The binder covers a patch of the pancrustacean CHIT_2 protein made mostly of strands and loops, where aromatic and aliphatic side chains lie among charged ones. It is a 124-residue nanobody, with three binding loops (CDR1, CDR2 and CDR3) on a supporting framework.

Target sequence: MKTFIVVAAVLVAGASAQDSFKCPDDFGFYPHHISCDKYWKCDNNVAELKTCGNGLAFDASDSKFLTENCDYIHNVECGERSQLEPPISTPHCERLYGIFADDKKCDTFWNCWNGEASRYQCSPGLAYDREARVCMWADQVPECRNEGLNN

Starting nanobody: EVQLVESGGGLVQPGGSLRLSCAASGRTFRLYPMGWYRQAPGKGRELVAGISSDGSRTGYADSVKGRFTISRDNAKNTLYLQMNSLRPEDTAVYYCAFLILEPIGPGGLKYAYWGQGTLVTVSS

All structures and changes in binding here are computed, and none has been checked by experiment. Numbering runs sequentially along each chain and follows no antibody scheme. Each mutant is made from the incumbent, the best design so far, and compared with it.

## Mutant 1: G59L/P103W

These edits put leucine in CDR2 and tryptophan in CDR3. The starting nanobody has no reliable placement on the target, so the old contacts are unknown. The pair is predicted to hurt binding. The mutant cannot be placed either, leaving the loss unexplained, and the start remains the incumbent.

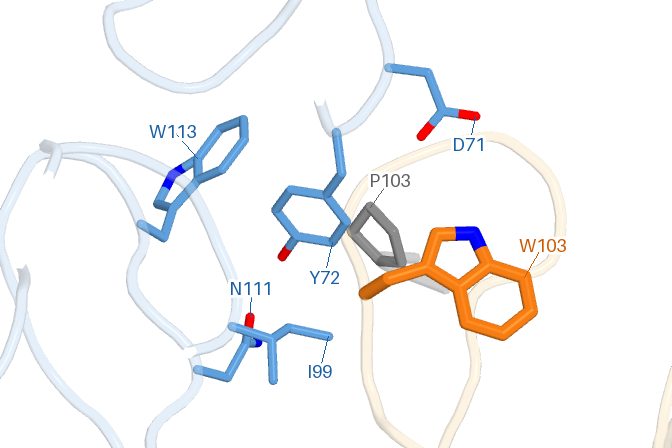
P103W near target D71, Y72, I99, N111 and W113, with the old side chain gray, the new one orange and target residues blue. In every panel, a dashed line is a polar contact in that particular model; the description keeps to bonds found in a majority of the models.

## Mutant 2: L109T

A CDR3 leucine, its partners likewise unknown, becomes the smaller, more polar threonine. In the model, L109T destabilizes the complex. There is no dependable structure to say why, and the edit is dropped.

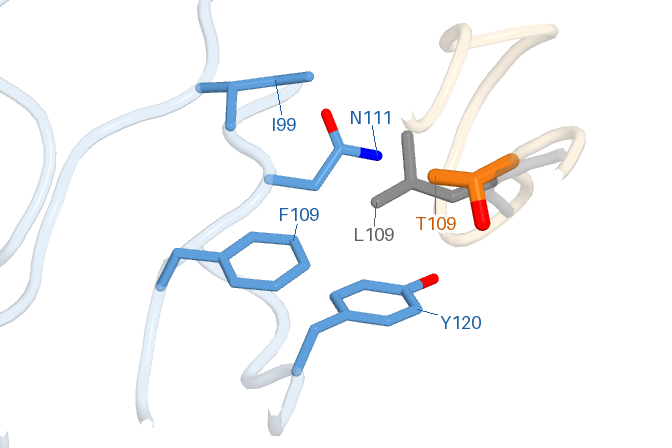
L109T beside target I99, F109, N111 and Y120.

## Mutant 3: G59Y/Y111L

CDR2 gains a tyrosine and CDR3 trades one for leucine, again with no old contacts to consult. In brief, the prediction is far better, and both edits carry forward.

The nanobody now has a defined position. Its Y59 hydrogen-bonds to target D129 and rests against D129, A132, M136 and W137, while its L111 only grazes target V134. Tyrosine plausibly suits this spot by offering a ring to the nonpolar residues and a hydroxyl to the acid, though this mutant cannot separate the two edits.

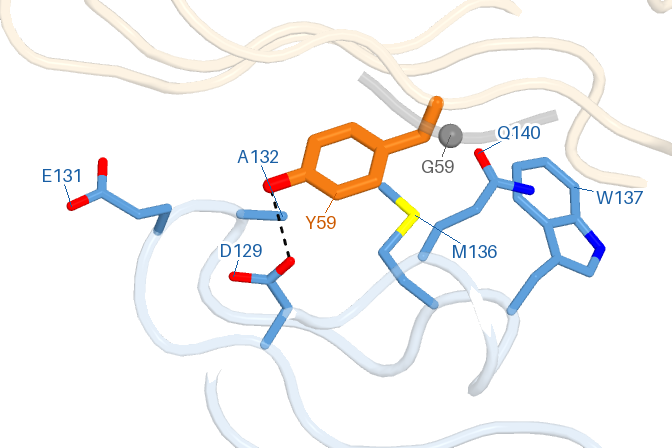
G59Y among target D129, A132, M136 and W137.

## Mutant 4: Y59R

Arginine replaces the tyrosine that bonds to target D129 and lies against A132, M136 and W137. The edit is predicted to hurt binding severely. The nanobody loses its defined position, and Y59 stays. Arginine could in principle pair with the acid, so the loss suggests that the ring's fit matters more here than opposite charge.

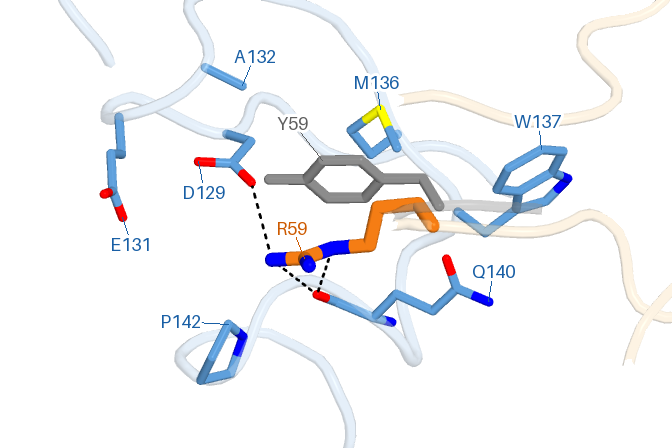
Y59R with target D129, E131, M136 and W137.

## Mutant 5: R57S

Serine replaces CDR2's R57, which forms salt bridges with target D129 and E143 and leans on E131 and P142. The computed outcome is a strongly destabilized complex. No reliable placement remains, and R57 is retained. Serine is short and uncharged, so it probably cannot reach or complement this cluster of acids.

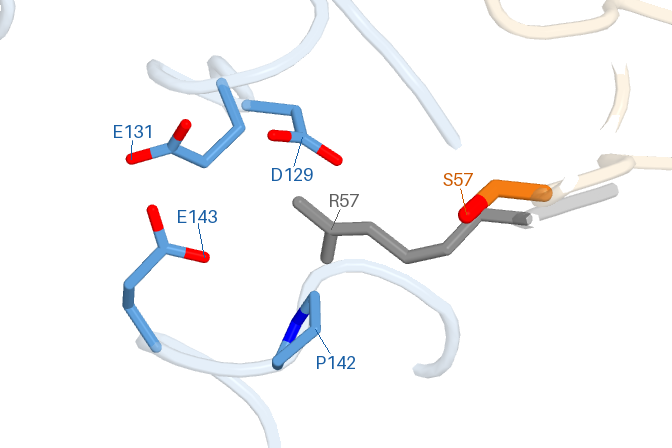
R57S facing target D129, E131, P142 and E143.

## Mutant 6: R57H/T58A/Y59L

Three consecutive CDR2 residues change: R57 and Y59, which both engage target D129, and T58, which brushes target Q140. Summed up, the prediction is far worse. The mutant has no settled position and is discarded. Histidine is mostly neutral and leucine lacks a hydroxyl, so lost bonds to the acids are a likely cause, though no edit can be singled out.

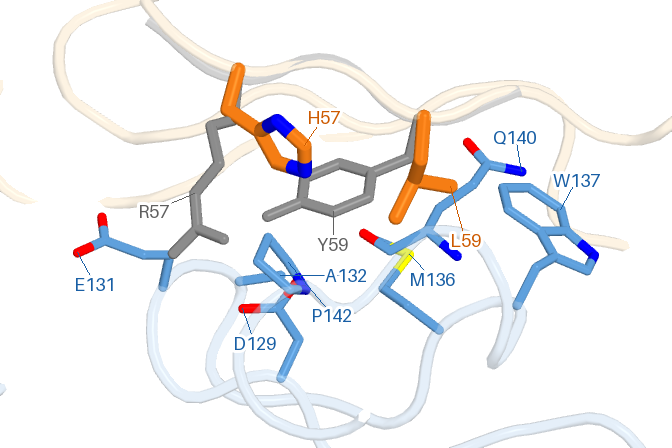
Y59L and R57H, laid onto the incumbent's pose, near target D129, E131, M136 and W137.

## Mutant 7: T28H/Y59Q/L109T

Each loop takes an edit. Binder T28 grazes target E77, and binder Y59 covers the patch around target M136. Binder L109 contacts target I99, N111 and Y120, with a backbone hydrogen bond to the last. Together the edits are expected to hurt binding greatly, and none is kept. No trustworthy structure emerges. Glutamine can hydrogen-bond but has no ring, which may contribute, as may the smaller side chain at 109.

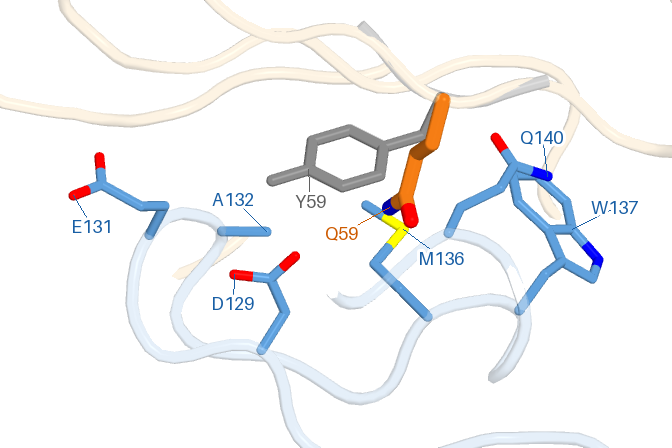
Y59Q, overlaid on the incumbent's pose, with target D129, A132, M136 and W137.

## Mutant 8: P33L/Y59G

CDR1's P33, which sits against target A132 and R133, becomes leucine, while Y59, the partner of target D129, reverts to glycine. The modelled complex is greatly destabilized. Its arrangement is uncertain, and the incumbent stands. Removing the tyrosine could account for the loss, so we learn little about leucine at 33.

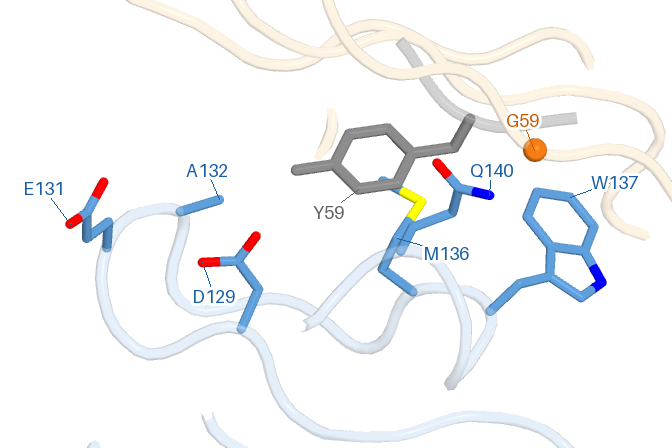
Y59G beside target D129, A132, M136 and W137.

## Mutant 9: L31E

Glutamate replaces CDR1's L31, which lies against target V76 and E77 and makes a backbone hydrogen bond to R133. The predicted verdict is much worse. The mutant cannot be placed with confidence, and L31 stays. The edit probably gives up nonpolar packing while bringing a negative charge next to target E77.

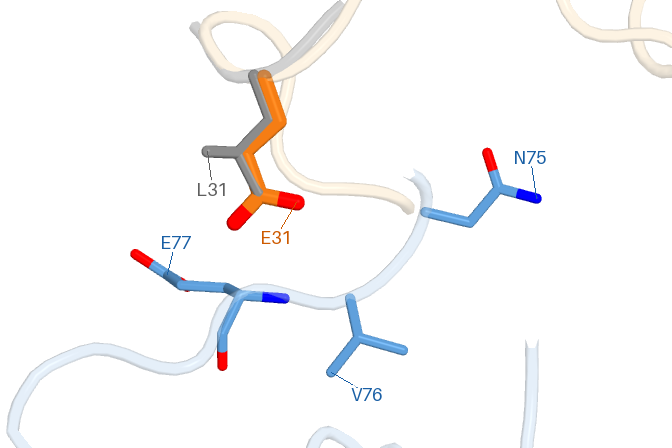
L31E, laid onto the incumbent's pose, near target N75, V76 and E77.

## Mutant 10: S53A/Y59G/L109F

CDR2's S53 has no steady partner, Y59 engages the patch around target D129, and binder L109 meets target I99, N111 and Y120. Changing all three is predicted to hurt binding badly. No clear binding mode survives, and the edits are dropped. The missing tyrosine is again a likely cause, obscuring whatever the other two edits do.

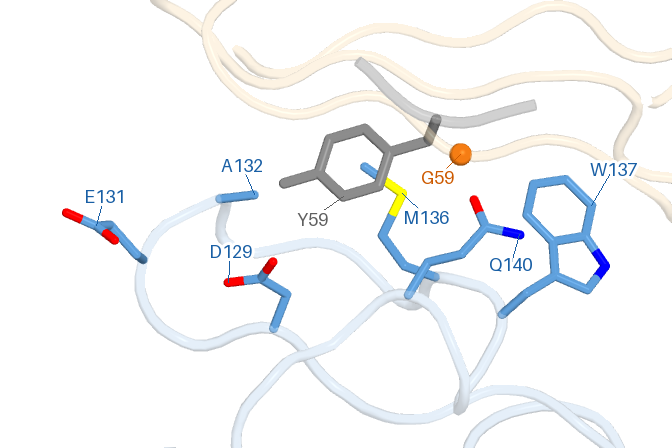
Y59G with target D129, M136, W137 and Q140.

## Mutant 11: S53P/P103L/G107V

The unengaged S53 becomes proline. In CDR3, leucine replaces P103, which rests on target Y72 and W113, and valine replaces G107, which has a backbone hydrogen bond to target Y120. In a word, the prediction is better, and all three edits join the incumbent.

Binder P53 now meets target A132, while binder L103 has no steady partner and V107 only skims target Y120. Elsewhere, binder L31 gains contact with target N75, binder R57 adds packing against target D129, and binder P33 loses target R133. Proline restricts the backbone and may steady CDR2, but the credit belongs to the set.

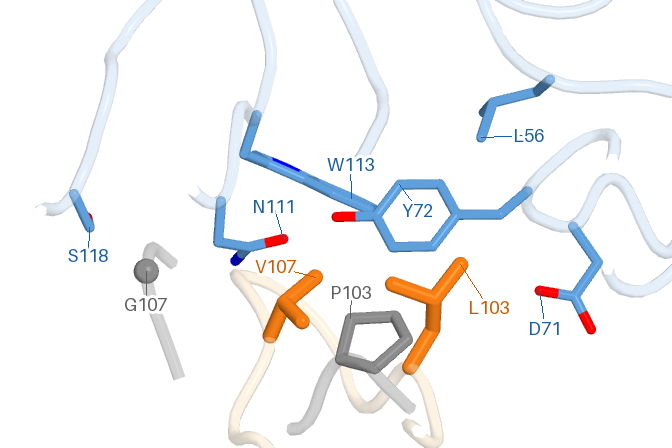
P103L and G107V near target Y72, N111, W113 and S118.

## Mutant 12: L101F

CDR3's L101, in contact with target I99, becomes phenylalanine. The edit destabilizes the modelled complex, so leucine stays. The new ring finds no lasting contact. Both residues are hydrophobic, which suggests that size and shape matter at this site.

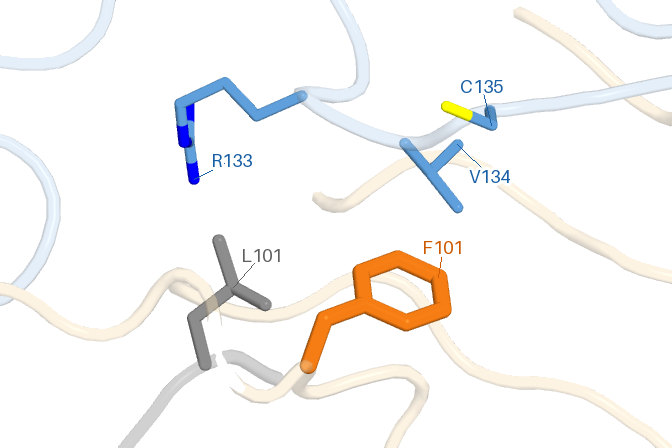
L101F, with the incumbent laid onto the mutant's pose, near target R133, V134 and C135.

## Mutant 13: P33S

Serine replaces P33, which in this incumbent only brushes target A132 and V134. The edit is predicted to help binding and is carried forward. Binder S33 hydrogen-bonds to the backbone of target A132, and binder T28 gains packing against target E77. A small hydroxyl-bearing side chain seems to turn a loose contact into a specific one.

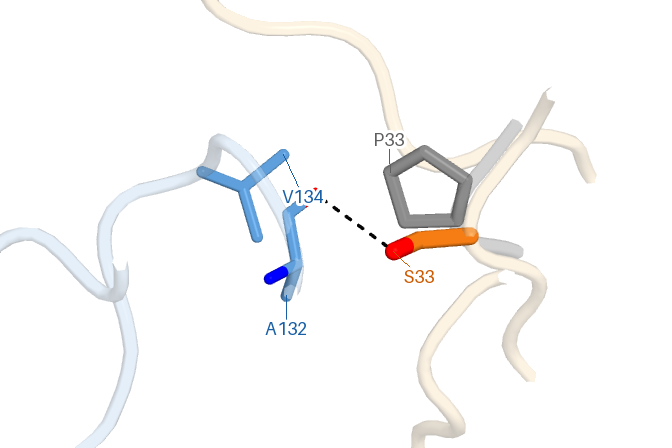
P33S next to target A132 and V134.

## Mutant 14: L101E

Glutamate replaces L101, which now nestles among target I99, F109, Y128 and V134. The computed outcome is a far less stable complex. The mutant has no dependable placement and is set aside. Burying a charge among these largely nonpolar side chains would cost it its water without supplying a counter-charge, a likely reason for the loss.

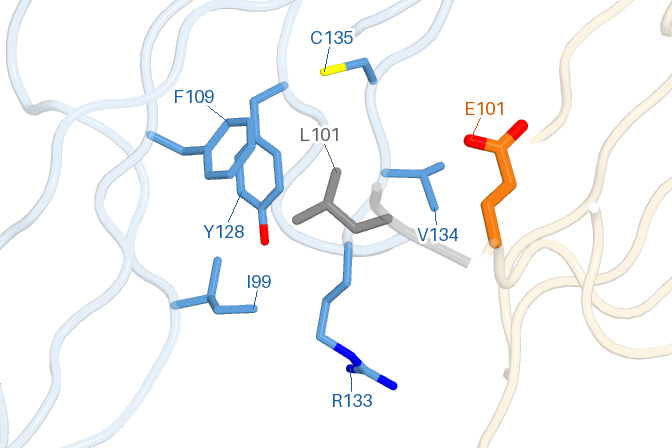
L101E, overlaid on the incumbent's pose, among target I99, F109, Y128 and V134.

## Mutant 15: P53I/R57L/I104M

Binder P53 lightly touches target E131, A132 and R133, binder R57 bridges target D129 and E143, and CDR3's I104 has no steady partner. Put briefly, the mutant is predicted to be far worse. Its position is unresolved, and the incumbent holds. Leucine cannot form salt bridges, so the result fits what R57S suggests, although the other edits may contribute.

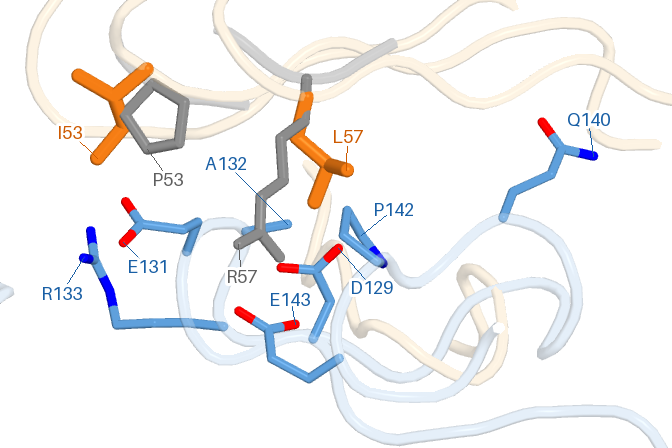
R57L and P53I, laid onto the incumbent's pose, near target D129, E131, A132 and E143.

## Mutant 16: R57S/L101P/I104V

These edits replace the arginine that bridges target D129 and E143, the leucine in the target's hydrophobic cluster, and the unengaged binder I104. They are expected to hurt binding heavily, and none is kept. No reliable structure results. R57S is damaging alone in an earlier incumbent, and proline at 101 may also remove packing and distort CDR3.

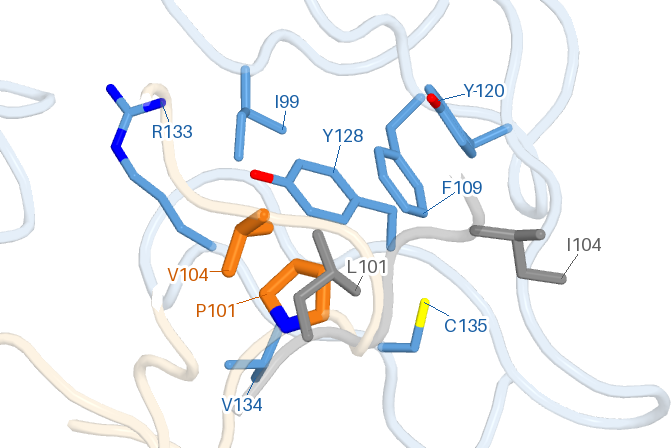
L101P and I104V with target I99, F109, Y120, Y128 and V134.

## Mutant 17: S33I

Isoleucine replaces the serine that bonds to the backbone of target A132. In the model, this strongly destabilizes the complex, and serine stays. Binder I33 touches target V134, but the hydrogen bond is gone. Binder L47, Y59 and L103 also lose contact with target M136, Q140 and N111, respectively, suggesting that the branched side chain shifts the wider interface.

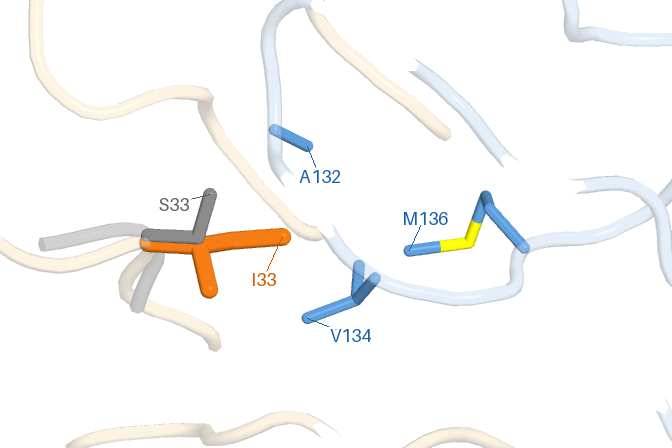
S33I beside target A132, V134 and M136.

## The resulting design

The best design is mutant 13, carrying P33S/S53P/G59Y/P103L/G107V/Y111L. It is predicted to bind far better than the start, though confidence in its modelled interface is only moderate.

Final nanobody: EVQLVESGGGLVQPGGSLRLSCAASGRTFRLYSMGWYRQAPGKGRELVAGISPDGSRTYYADSVKGRFTISRDNAKNTLYLQMNSLRPEDTAVYYCAFLILELIGPVGLKLAYWGQGTLVTVSS

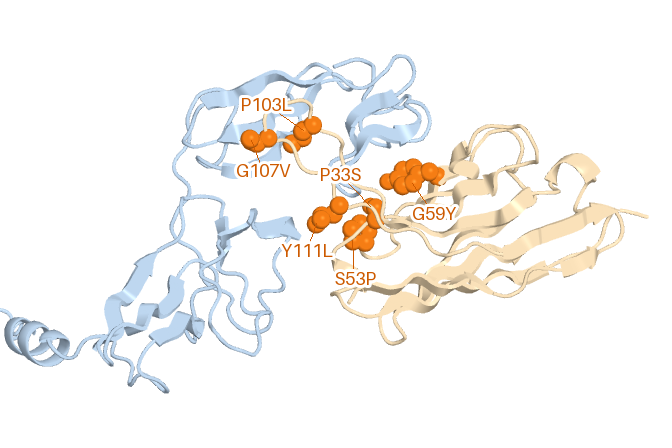
The whole final complex, with the target pale blue, the binder pale orange and side chains that differ from the start as orange spheres.

## What this target wants

In CDR2, the predictions favor tyrosine at 59, bonding to target D129 and covering A132, M136 and W137. They also favor a long, positive arginine at 57 to reach target D129 and E143. In CDR1, they favor nonpolar leucine at 31, against target V76, and small, polar serine at 33, for the backbone of target A132. In CDR3, they favor leucine at 101, fitted among target I99, F109, Y128 and V134.

Other modelled contacts are not tested individually. Binder L103 ends up against target F109, N111 and Y120, binder R30 forms a salt bridge with target E77, and framework L47 lies on target M136 and W137.

The predictions argue against giving up the tyrosine at binder position 59 or the arginine at 57, placing an acid at 31 or 101, enlarging 101 to phenylalanine, or putting a bulky, branched residue at 33.